A nanobody for a Luteimonas condensation domain-containing protein

How can one binder cover greasy and charged groups that lie side by side? This site mixes helical tryptophans and strand leucines with loops that offer aspartates and bare backbone. Burying the nonpolar groups is favorable, but polar groups that lose their water need new partners. The target is a condensation domain-containing protein from Luteimonas, possibly just one domain of it, and the binder is a 112-residue nanobody.

Target sequence: MPAGERGRTRDLQRALRGYLSRHPGAADGIAGIRLWWLPAHLQGVGDRELRGALDDLVGRHEMQRTALIDGSELYASLATVAPVLHRHAQVRPTHH

Starting nanobody: EVQLVESGGGLVQAGGSLRLSCVASGISFNLDYMAWYRQPPGNERDWVATIIGSTIKYADSVKGRFTVSRDNAKNTLYLQMNSLEPEDTATYYCWDLPDGIWGQGTLVTVSS

In silico complex, binder last:
Amino acid sequence: MPAGERGRTRDLQRALRGYLSRHPGAADGIAGIRLWWLPAHLQGVGDRELRGALDDLVGRHEMQRTALIDGSELYASLATVAPVLHRHAQVRPTHH
Amino acid sequence: EVQLVESGGGLVQAGGSLRLSCVASGISFNLDYMAWYRQPPGNERDWVATIIGSTIKYADSVKGRFTVSRDNAKNTLYLQMNSLEPEDTATYYCWDLPDGIWGQGTLVTVSS
């Protein structure tokens, strides 16, 4: 694995942890995290790389991930209250 | 697609109040999945509030002073800002979480 990619993943995760420690109630999707959470020098990272860093934090139980109705995903810290999705106008039976 | 227009910014003295509006339009808009962010003069962008369904979370710096509300009939999200401080000076943006869309922002200036 290239050392630059591994170092960039650590920089991403440090920035993400820092942001959520200052903003424990924040939640957003990939686009919002890139735009609003990351410092400018990290905003150029691709969606796949950013998603990988976020999903690793989810797997480490440092963040949580929740799906929205359109299949997009929200990420938040494991702060005192987890994000809850309510589909008040679009209750849909789940089956396969 | 969702389009967002923020308004209601202006100059206000410390201790004052303003109400910001975010009018949403488009094929799919859902005021249940929104956020407010602000960008003070400088480089840091600040989270203000997140709306996910019936849950609304606020940044510690604004908790108790700012209140989010919405009027679904008007497709409008509101940010009521009370007890404003000079540190609240920023351009305020509403943000649509599902589509990742923002408006041009509305400038709030709080003078001492």
């Amino acid at each position: 694995m290239p050392a630059g990619e591994r170092g960039r993943t650590r920089d991403l995760q440090r920035a993400l942890r820092g942001y959520l420690s200052r903003h424990p109630g924040a939640a957003d999707g990939i686009a919002g995290i890139r735009l609003w959470w990351l410092p400018a020098h990290l905003q150029g990272v691709g969606d796949r790389e950013l998603r990988g860093a976020l999903d690793d934090l989810v797997g480490r139980h440092e963040m949580q991930r929740t799906a929205l109705i359109d299949g997009s995903e929200l990420y938040a810290s494991l702060a005192t209250v987890a994000p809850v999705l309510h589909r008040h106008a679009q209750v849909r039976p789940t089956h396969h | 697609e969702v389009q967002l227009v923020e308004s209601g910014g202006g100059l206000v003295q410390a201790g004052g109040s303003l109400r910001l509006s975010c009018v949403a339009s488009g094929i799919s808009f859902n005021l249940d999945y929104m956020a407010w962010y602000r960008q003070p003069p400088g480089n840091e962008r600040d989270w203000v509030a997140t709306i996910i369904g019936s849950t609304i979370k606020y940044a510690d710096s604004v908790k108790g002073r700012f209140t989010v509300s919405r009027d679904n009939a008007k497709n409008t999200l509101y940010l009521q800002m009370n007890s404003l401080e000079p540190e609240d000076t920023a351009t305020y943006y509403c943000w649509d979480l599902p589509d990742g869309i923002w408006g041009q922002g509305t400038l709030v200036t709080v003078s001492s």

All structures and binding changes here come from computation, and none is confirmed by measurement. Numbering runs sequentially along each chain, without an antibody scheme. Every mutation is in the binder, and each mutant is compared with the baseline, the best design so far, which changes only when a mutant beats it.

Binder Leu97, in CDR3, rests against target Leu74. Were the binder to carry p.Leu97Ile, how would it fare? Likely far worse than the baseline. No reliable binding mode emerges. Isoleucine is just as greasy but branches nearer the backbone, so shape may be the difficulty.

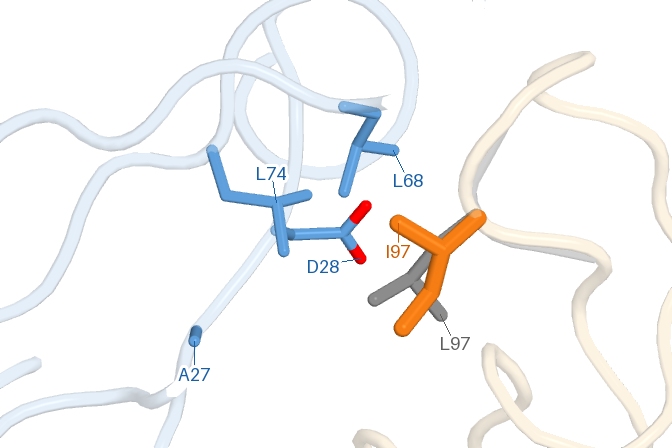
The p.Leu97Ile mutant overlaid on the baseline pose near target Asp28, Leu68 and Leu74, with the old side chain gray, the new one orange and target residues blue. Dashes in these pictures mark polar contacts in a single prediction; the text follows the consensus of the predictions, so the two can differ.

Binder Tyr33, in CDR1, leans on target Leu68 and hydrogen-bonds to the backbone of target His86. Tighter or looser binding after p.Tyr33Arg? Much looser, by prediction. The mutant finds no dependable placement. In this arrangement, a flexible cation may be a poor substitute for a ring that supplies both nonpolar surface and a well-placed hydroxyl.

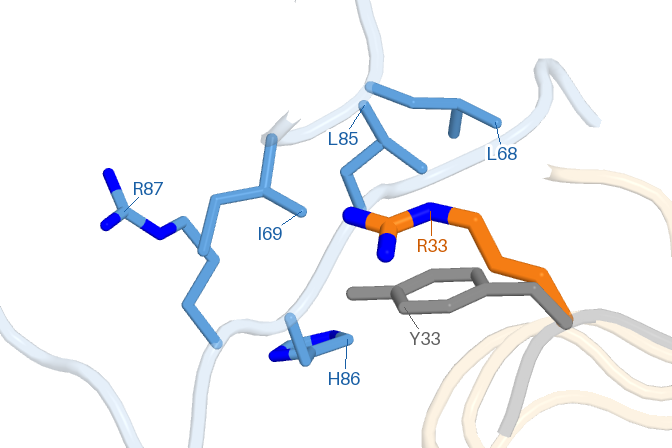
The p.Tyr33Arg mutant overlaid on the baseline pose near target Leu68, Ile69 and His86.

Would p.Tyr33Glu, putting an acid where that tyrosine meets target Leu68 and His86, make the binder better? Probably not; it looks far worse. The modelled complex is again uncertain. A carboxylate covers leucine poorly and cannot donate a hydrogen bond, which may explain the loss.

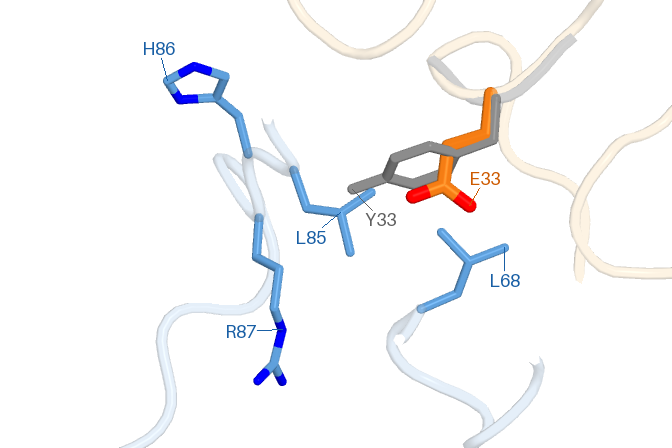
The p.Tyr33Glu mutant overlaid on the baseline pose near target Leu68, His86 and Arg87.

Binder Thr55, in CDR2, makes no lasting contact with the target. Does p.Thr55Val improve binding? No, it is predicted to make binding much worse. The binder has no well-defined position, and the contacts do not explain why trading a hydroxyl for a methyl costs so much.

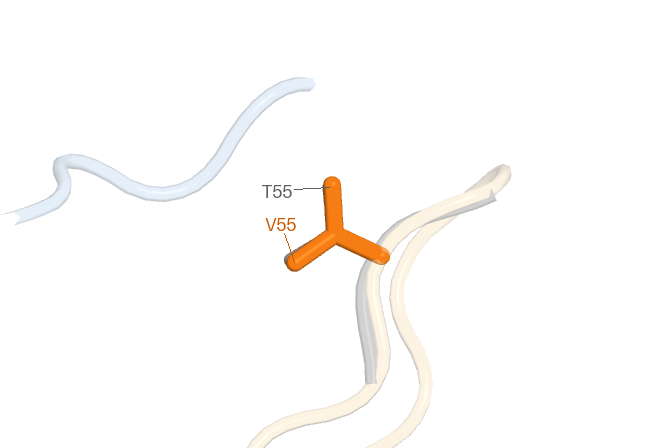
The p.Thr55Val mutant overlaid on the baseline pose, with no target residue near enough to draw.

Binder Ile52, in CDR2, sits against target Leu74 and Pro83. Judge the p.Ile52Gly mutant: does binding drop? Yes, predicted binding drops steeply. No trustworthy complex forms. Glycine probably leaves a gap at this nonpolar patch and may also loosen the loop.

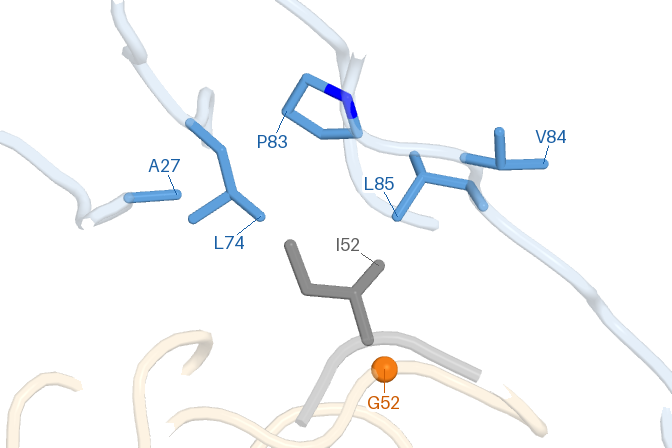
The p.Ile52Gly mutant overlaid on the baseline pose near target Leu74, Pro83 and Val84.

Binder Tyr33 and CDR3's Pro98 both touch target Leu68, while CDR2's Thr50 grazes target Gly25, Ala26 and Ala27. How would a binder carrying p.Tyr33Gln/p.Thr50Phe/p.Pro98Ser fare? Likely far worse than the baseline. Its placement is unresolved. Lost cover for Leu68 or crowding by phenylalanine could be responsible, but the mutations cannot be judged separately.

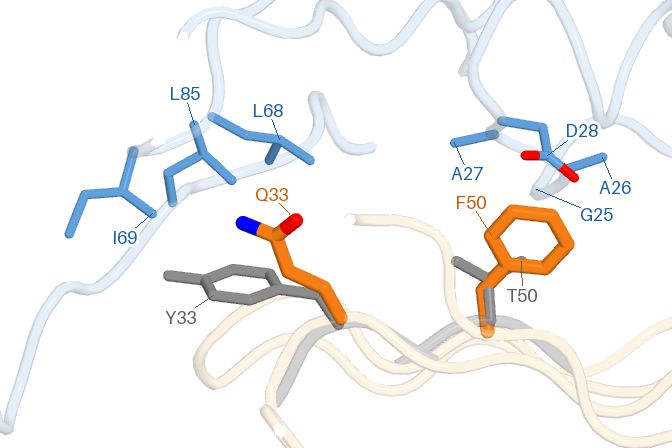
The p.Tyr33Gln and p.Thr50Phe mutations overlaid on the baseline pose near target Gly25, Ala26, Ala27 and Leu68.

Tighter or looser after p.Tyr33Asn, which puts an amide in place of the ring spanning target Leu68 and the His86 backbone? Far looser, in the model. No convincing binding mode appears. Asparagine can donate a hydrogen bond but probably lacks tyrosine's reach and surface.

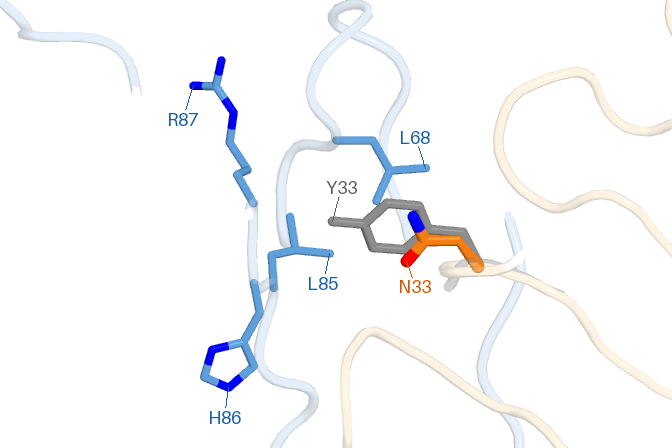
The p.Tyr33Asn mutant overlaid on the baseline pose near target Leu68, Leu85 and His86.

Binder Lys57, in CDR2, only brushes target Gly25 and Val81. Would p.Lys57Glu make the binder better? Probably not; it looks much worse. The mutant cannot be placed with confidence. Those uncharged neighbors offer a carboxylate little, though such faint contacts hardly explain the size of the loss.

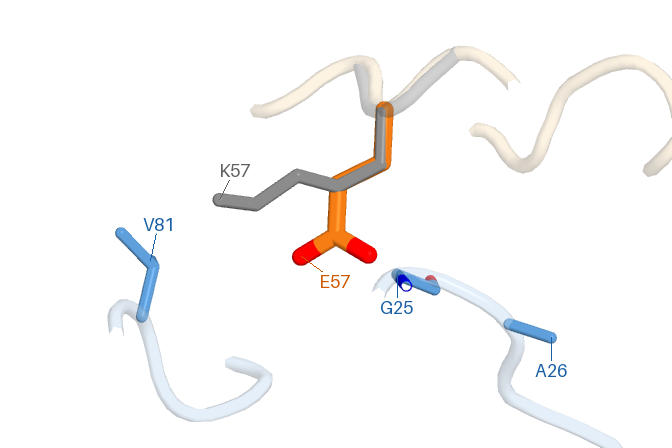
The p.Lys57Glu mutant overlaid on the baseline pose near target Gly25, Ala26 and Val81.

Binder Gly53, in CDR2, lies at the edge of contact with target His86. Does p.Gly53His improve binding? No, the computed result is far worse. The complex is poorly defined. The loop may need glycine's backbone freedom, or there may be no room for a ring.

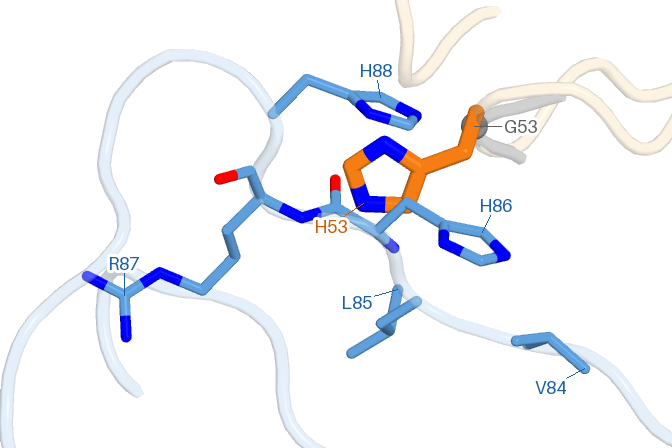
The p.Gly53His mutant overlaid on the baseline pose near target Leu85, His86 and Arg87.

In CDR2, binder Ser54 skims target His86 and Lys57 skims target Gly25 and Val81; CDR3's Gly100 has no steady partner. Judge p.Ser54Asp/p.Lys57Leu/p.Gly100Ile: does binding drop? No, it is predicted to climb, and this mutant becomes the baseline. The binder shifts, with Leu57 against target Thr80, Ile100 against target Ala31 and Asp54 just reaching target His88. Binder Arg45 and Thr50 gain hydrogen bonds involving backbone at target Tyr19 and Ala27, respectively. Binder Pro98 leaves target Leu68, and binder Asp99 is no longer close to the like-charged target Asp70. Added nonpolar contact and less repulsion plausibly help, but this comparison credits no single mutation.

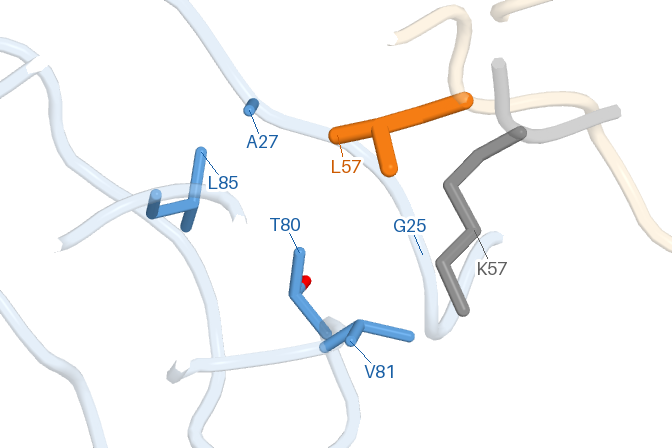
The p.Lys57Leu mutation with target Gly25, Thr80, Val81 and Leu85.

Binder Leu57 now lies against target Thr80. Were the binder to carry p.Leu57Tyr, how would it fare? Likely far worse than the new baseline. The ring touches target Gly25, Thr80 and Val81, but binder Arg45 loses its bond to target Tyr19, binder Trp102 leaves target Trp36, and binder Asp99 approaches target Asp70 again. The bulkier side chain seems to disturb the wider fit.

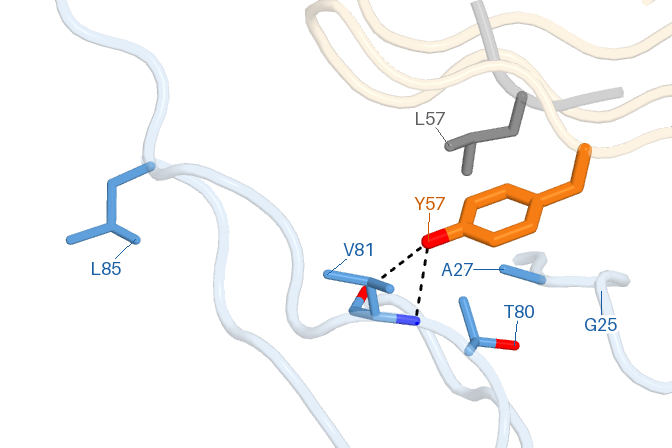
The p.Leu57Tyr mutation with target Gly25, Thr80 and Val81.

Tighter or looser binding after p.Leu57Phe, at that same contact with target Thr80? Looser, the prediction says. Phenylalanine keeps Thr80 and adds target Val84 and Leu85, so the contacts alone do not explain the decline. A rigid ring may fit less comfortably than leucine, although it costs less without tyrosine's hydroxyl.

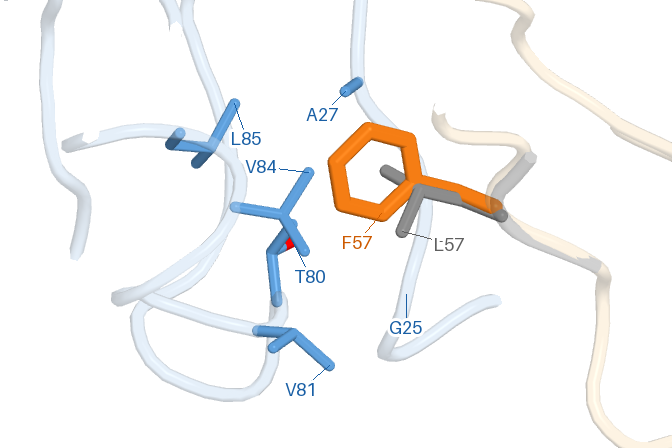
The p.Leu57Phe mutation with target Thr80, Val84 and Leu85.

Binder Asn30, in CDR1, has no regular partner, Leu57 meets target Thr80, and Leu97 now meets target Asp28. Would p.Asn30Asp/p.Leu57Glu/p.Leu97Ile make the binder better? Probably not; it looks far worse. The binder moves: Glu57 forms salt bridges with target Arg17 and Arg60 but lies near target Glu62, Ile97 touches target Asp56, and Asp30 grazes target Arg6. Binder Arg45 loses its bonds to target Tyr19 and Leu35. The new ion pairs apparently cannot repay leaving the earlier fit, though the blame cannot be divided among the mutations.

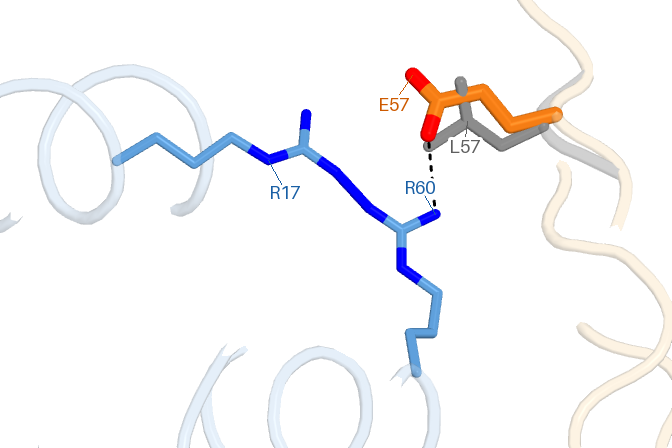
The p.Leu57Glu mutation with target Arg17 and Arg60, the baseline binder overlaid on the mutant's pose.

Does p.Leu57Lys, returning lysine to the spot against target Thr80, improve binding? No, modelled binding becomes much worse. Lysine makes only glancing contact with target Gly25 and Thr80, and the bonds from binder Arg45 to target Tyr19 and binder Thr50 to target Ala27 disappear. This reversal isolates Leu57 as a real contributor to the baseline's predicted fit, probably because a compact, uncharged side chain suits this surface.

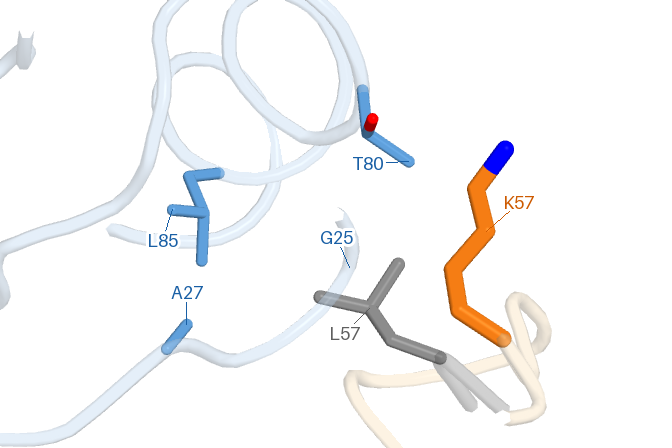
The p.Leu57Lys mutation with target Gly25, Ala27 and Thr80.

In the current baseline, binder Tyr33 still touches target Leu68 but lacks its bond to target His86. Judge p.Tyr33Arg in this setting: does binding drop? No, computed binding climbs, and the mutation joins the baseline. Arginine keeps the Leu68 contact and forms a salt bridge with target Asp70. Binder Thr55 gains a hydrogen bond to target His88, while binder Trp47 leaves target His23. The same mutation fared very badly in the starting design; presumably the shift leaves tyrosine less to lose and brings the acid within arginine's reach.

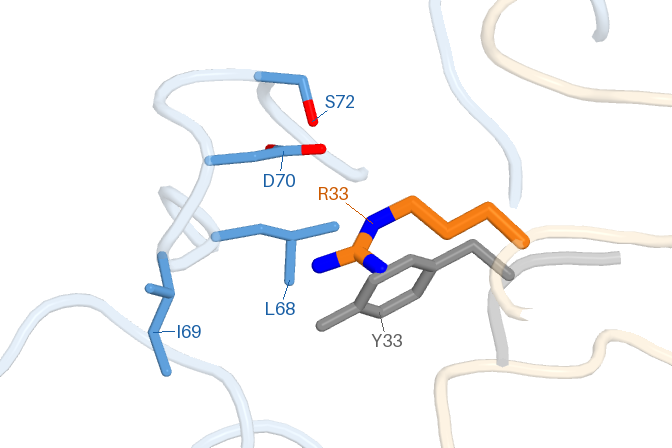
The p.Tyr33Arg mutation with target Leu68, Asp70 and Ser72.

Binder Leu97 sits against target Asp28. How would a binder carrying p.Leu97Tyr fare? Likely better than the baseline, which it replaces. Tyrosine reaches target Leu74, binder Ile52 gains target Leu68, and binder Trp47 recovers target His23, although binder Leu57 leaves target Thr80. The long ring probably covers the strand's nonpolar surface better than the shorter leucine can from here.

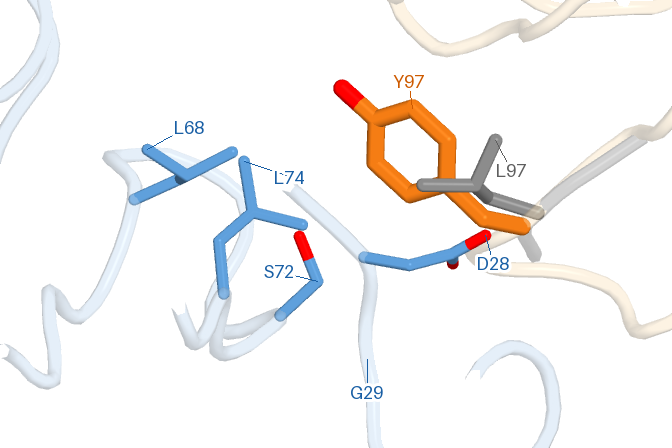
The p.Leu97Tyr mutation with target Asp28, Leu68 and Leu74.

Binder Trp95, in CDR3, hydrogen-bonds to target Asp28 and nestles among target Ala31, Gly32, Leu35 and Trp36. Tighter or looser after p.Trp95Glu? Far looser, as computed. No reliable complex remains. Glutamate would strip cover from the helix and put an acid beside Asp28, where the indole can donate a hydrogen bond.

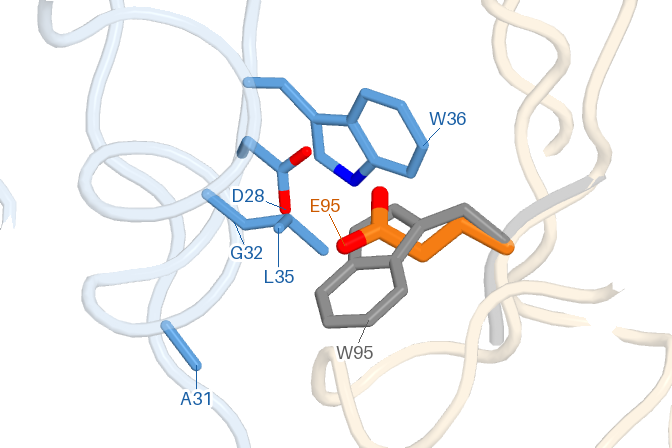
The p.Trp95Glu mutant overlaid on the baseline pose near target Asp28, Ala31, Leu35 and Trp36.

Would p.Trp95Leu, a nonpolar replacement for the indole that joins target Asp28 and the helix, make the binder better? Probably not; it looks far worse. Leucine retains only target Trp36. Despite some gains elsewhere, binder Arg33 slips off target Leu68, and binder Asp46 and Trp47 lose target His23. Greasiness alone seems insufficient without tryptophan's breadth and hydrogen-bond donor.

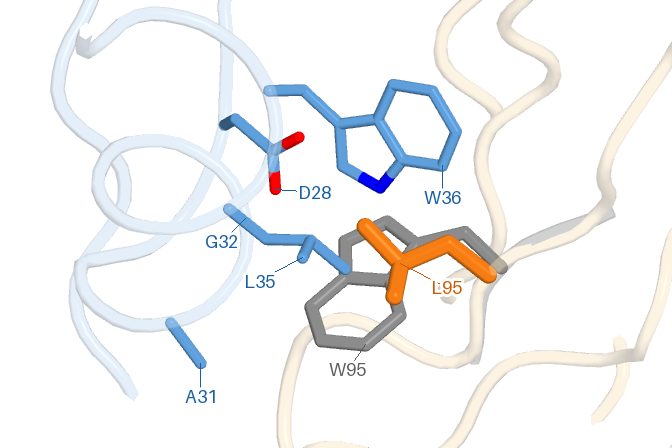
The p.Trp95Leu mutation with target Asp28, Gly32, Leu35 and Trp36.

Binder Arg33 lies along target Leu68 and Asp70, forming a salt bridge with the latter. Does p.Arg33Thr improve binding? No, it is expected to make binding much worse. Threonine scarcely reaches Leu68 and the salt bridge is gone, suggesting that both length and charge matter in this arrangement.

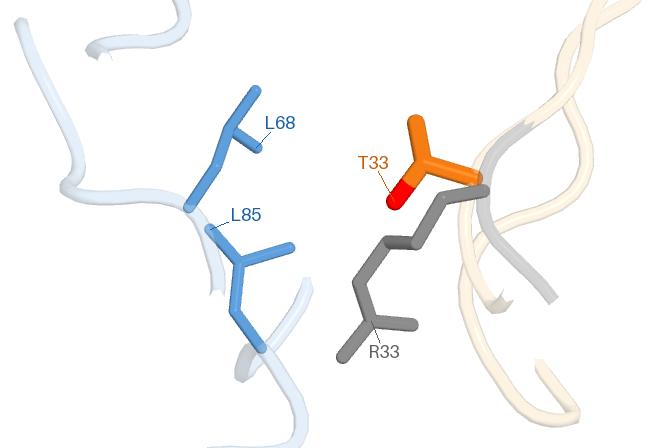
The p.Arg33Thr mutation with target Leu68 and Leu85, the baseline binder overlaid on the mutant's pose.

The best design overall carries p.Tyr33Arg/p.Ser54Asp/p.Lys57Leu/p.Leu97Tyr/p.Gly100Ile. It is predicted to bind far better than the starting nanobody, with a confidently modelled interface.

Final nanobody: EVQLVESGGGLVQAGGSLRLSCVASGISFNLDRMAWYRQPPGNERDWVATIIGDTILYADSVKGRFTVSRDNAKNTLYLQMNSLEPEDTATYYCWDYPDIIWGQGTLVTVSS

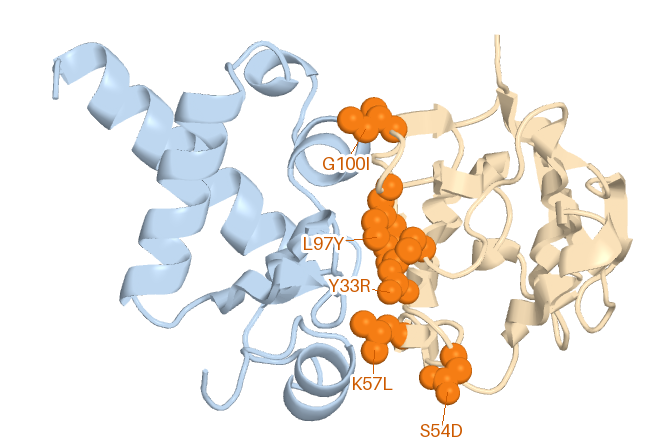
The whole final complex, with the target pale blue, the binder pale orange and side chains that differ from the start as orange spheres.

What does this target want from a binder? The predictions favor aromatic cover for the helix bearing target Leu35 and Trp36, centered on binder Trp95 with its hydrogen bond to target Asp28. Framework Tyr37, Tyr93 and Trp102 surround it, while binder Arg45 and Trp47 engage target Tyr19; these positions are not tested by mutation. On the strands, the predictions favor nonpolar bulk at binder position 52, tyrosine at 97 against target Leu74, and a long cation at 33, provided the binder sits where it can reach target Asp70. Binder position 57, finally against target Val84, does best with leucine. Binder Asp54 pairs with target Arg87, Thr55 hydrogen-bonds to target Arg87 and His88, and Ile100 covers target Ala31, though the separate worth of Asp54 and Ile100 is unknown.

The predictions argue against shrinking binder positions 33, 52 or 95, putting a ring or a charge at 57, and using isoleucine at 97, histidine at 53 or valine at 55. Several of these are tried only in the starting design, and a mutation's effect can reverse when the binder moves. Throughout, the predictions favor side chains that preserve the wider fit over those that merely add local contacts.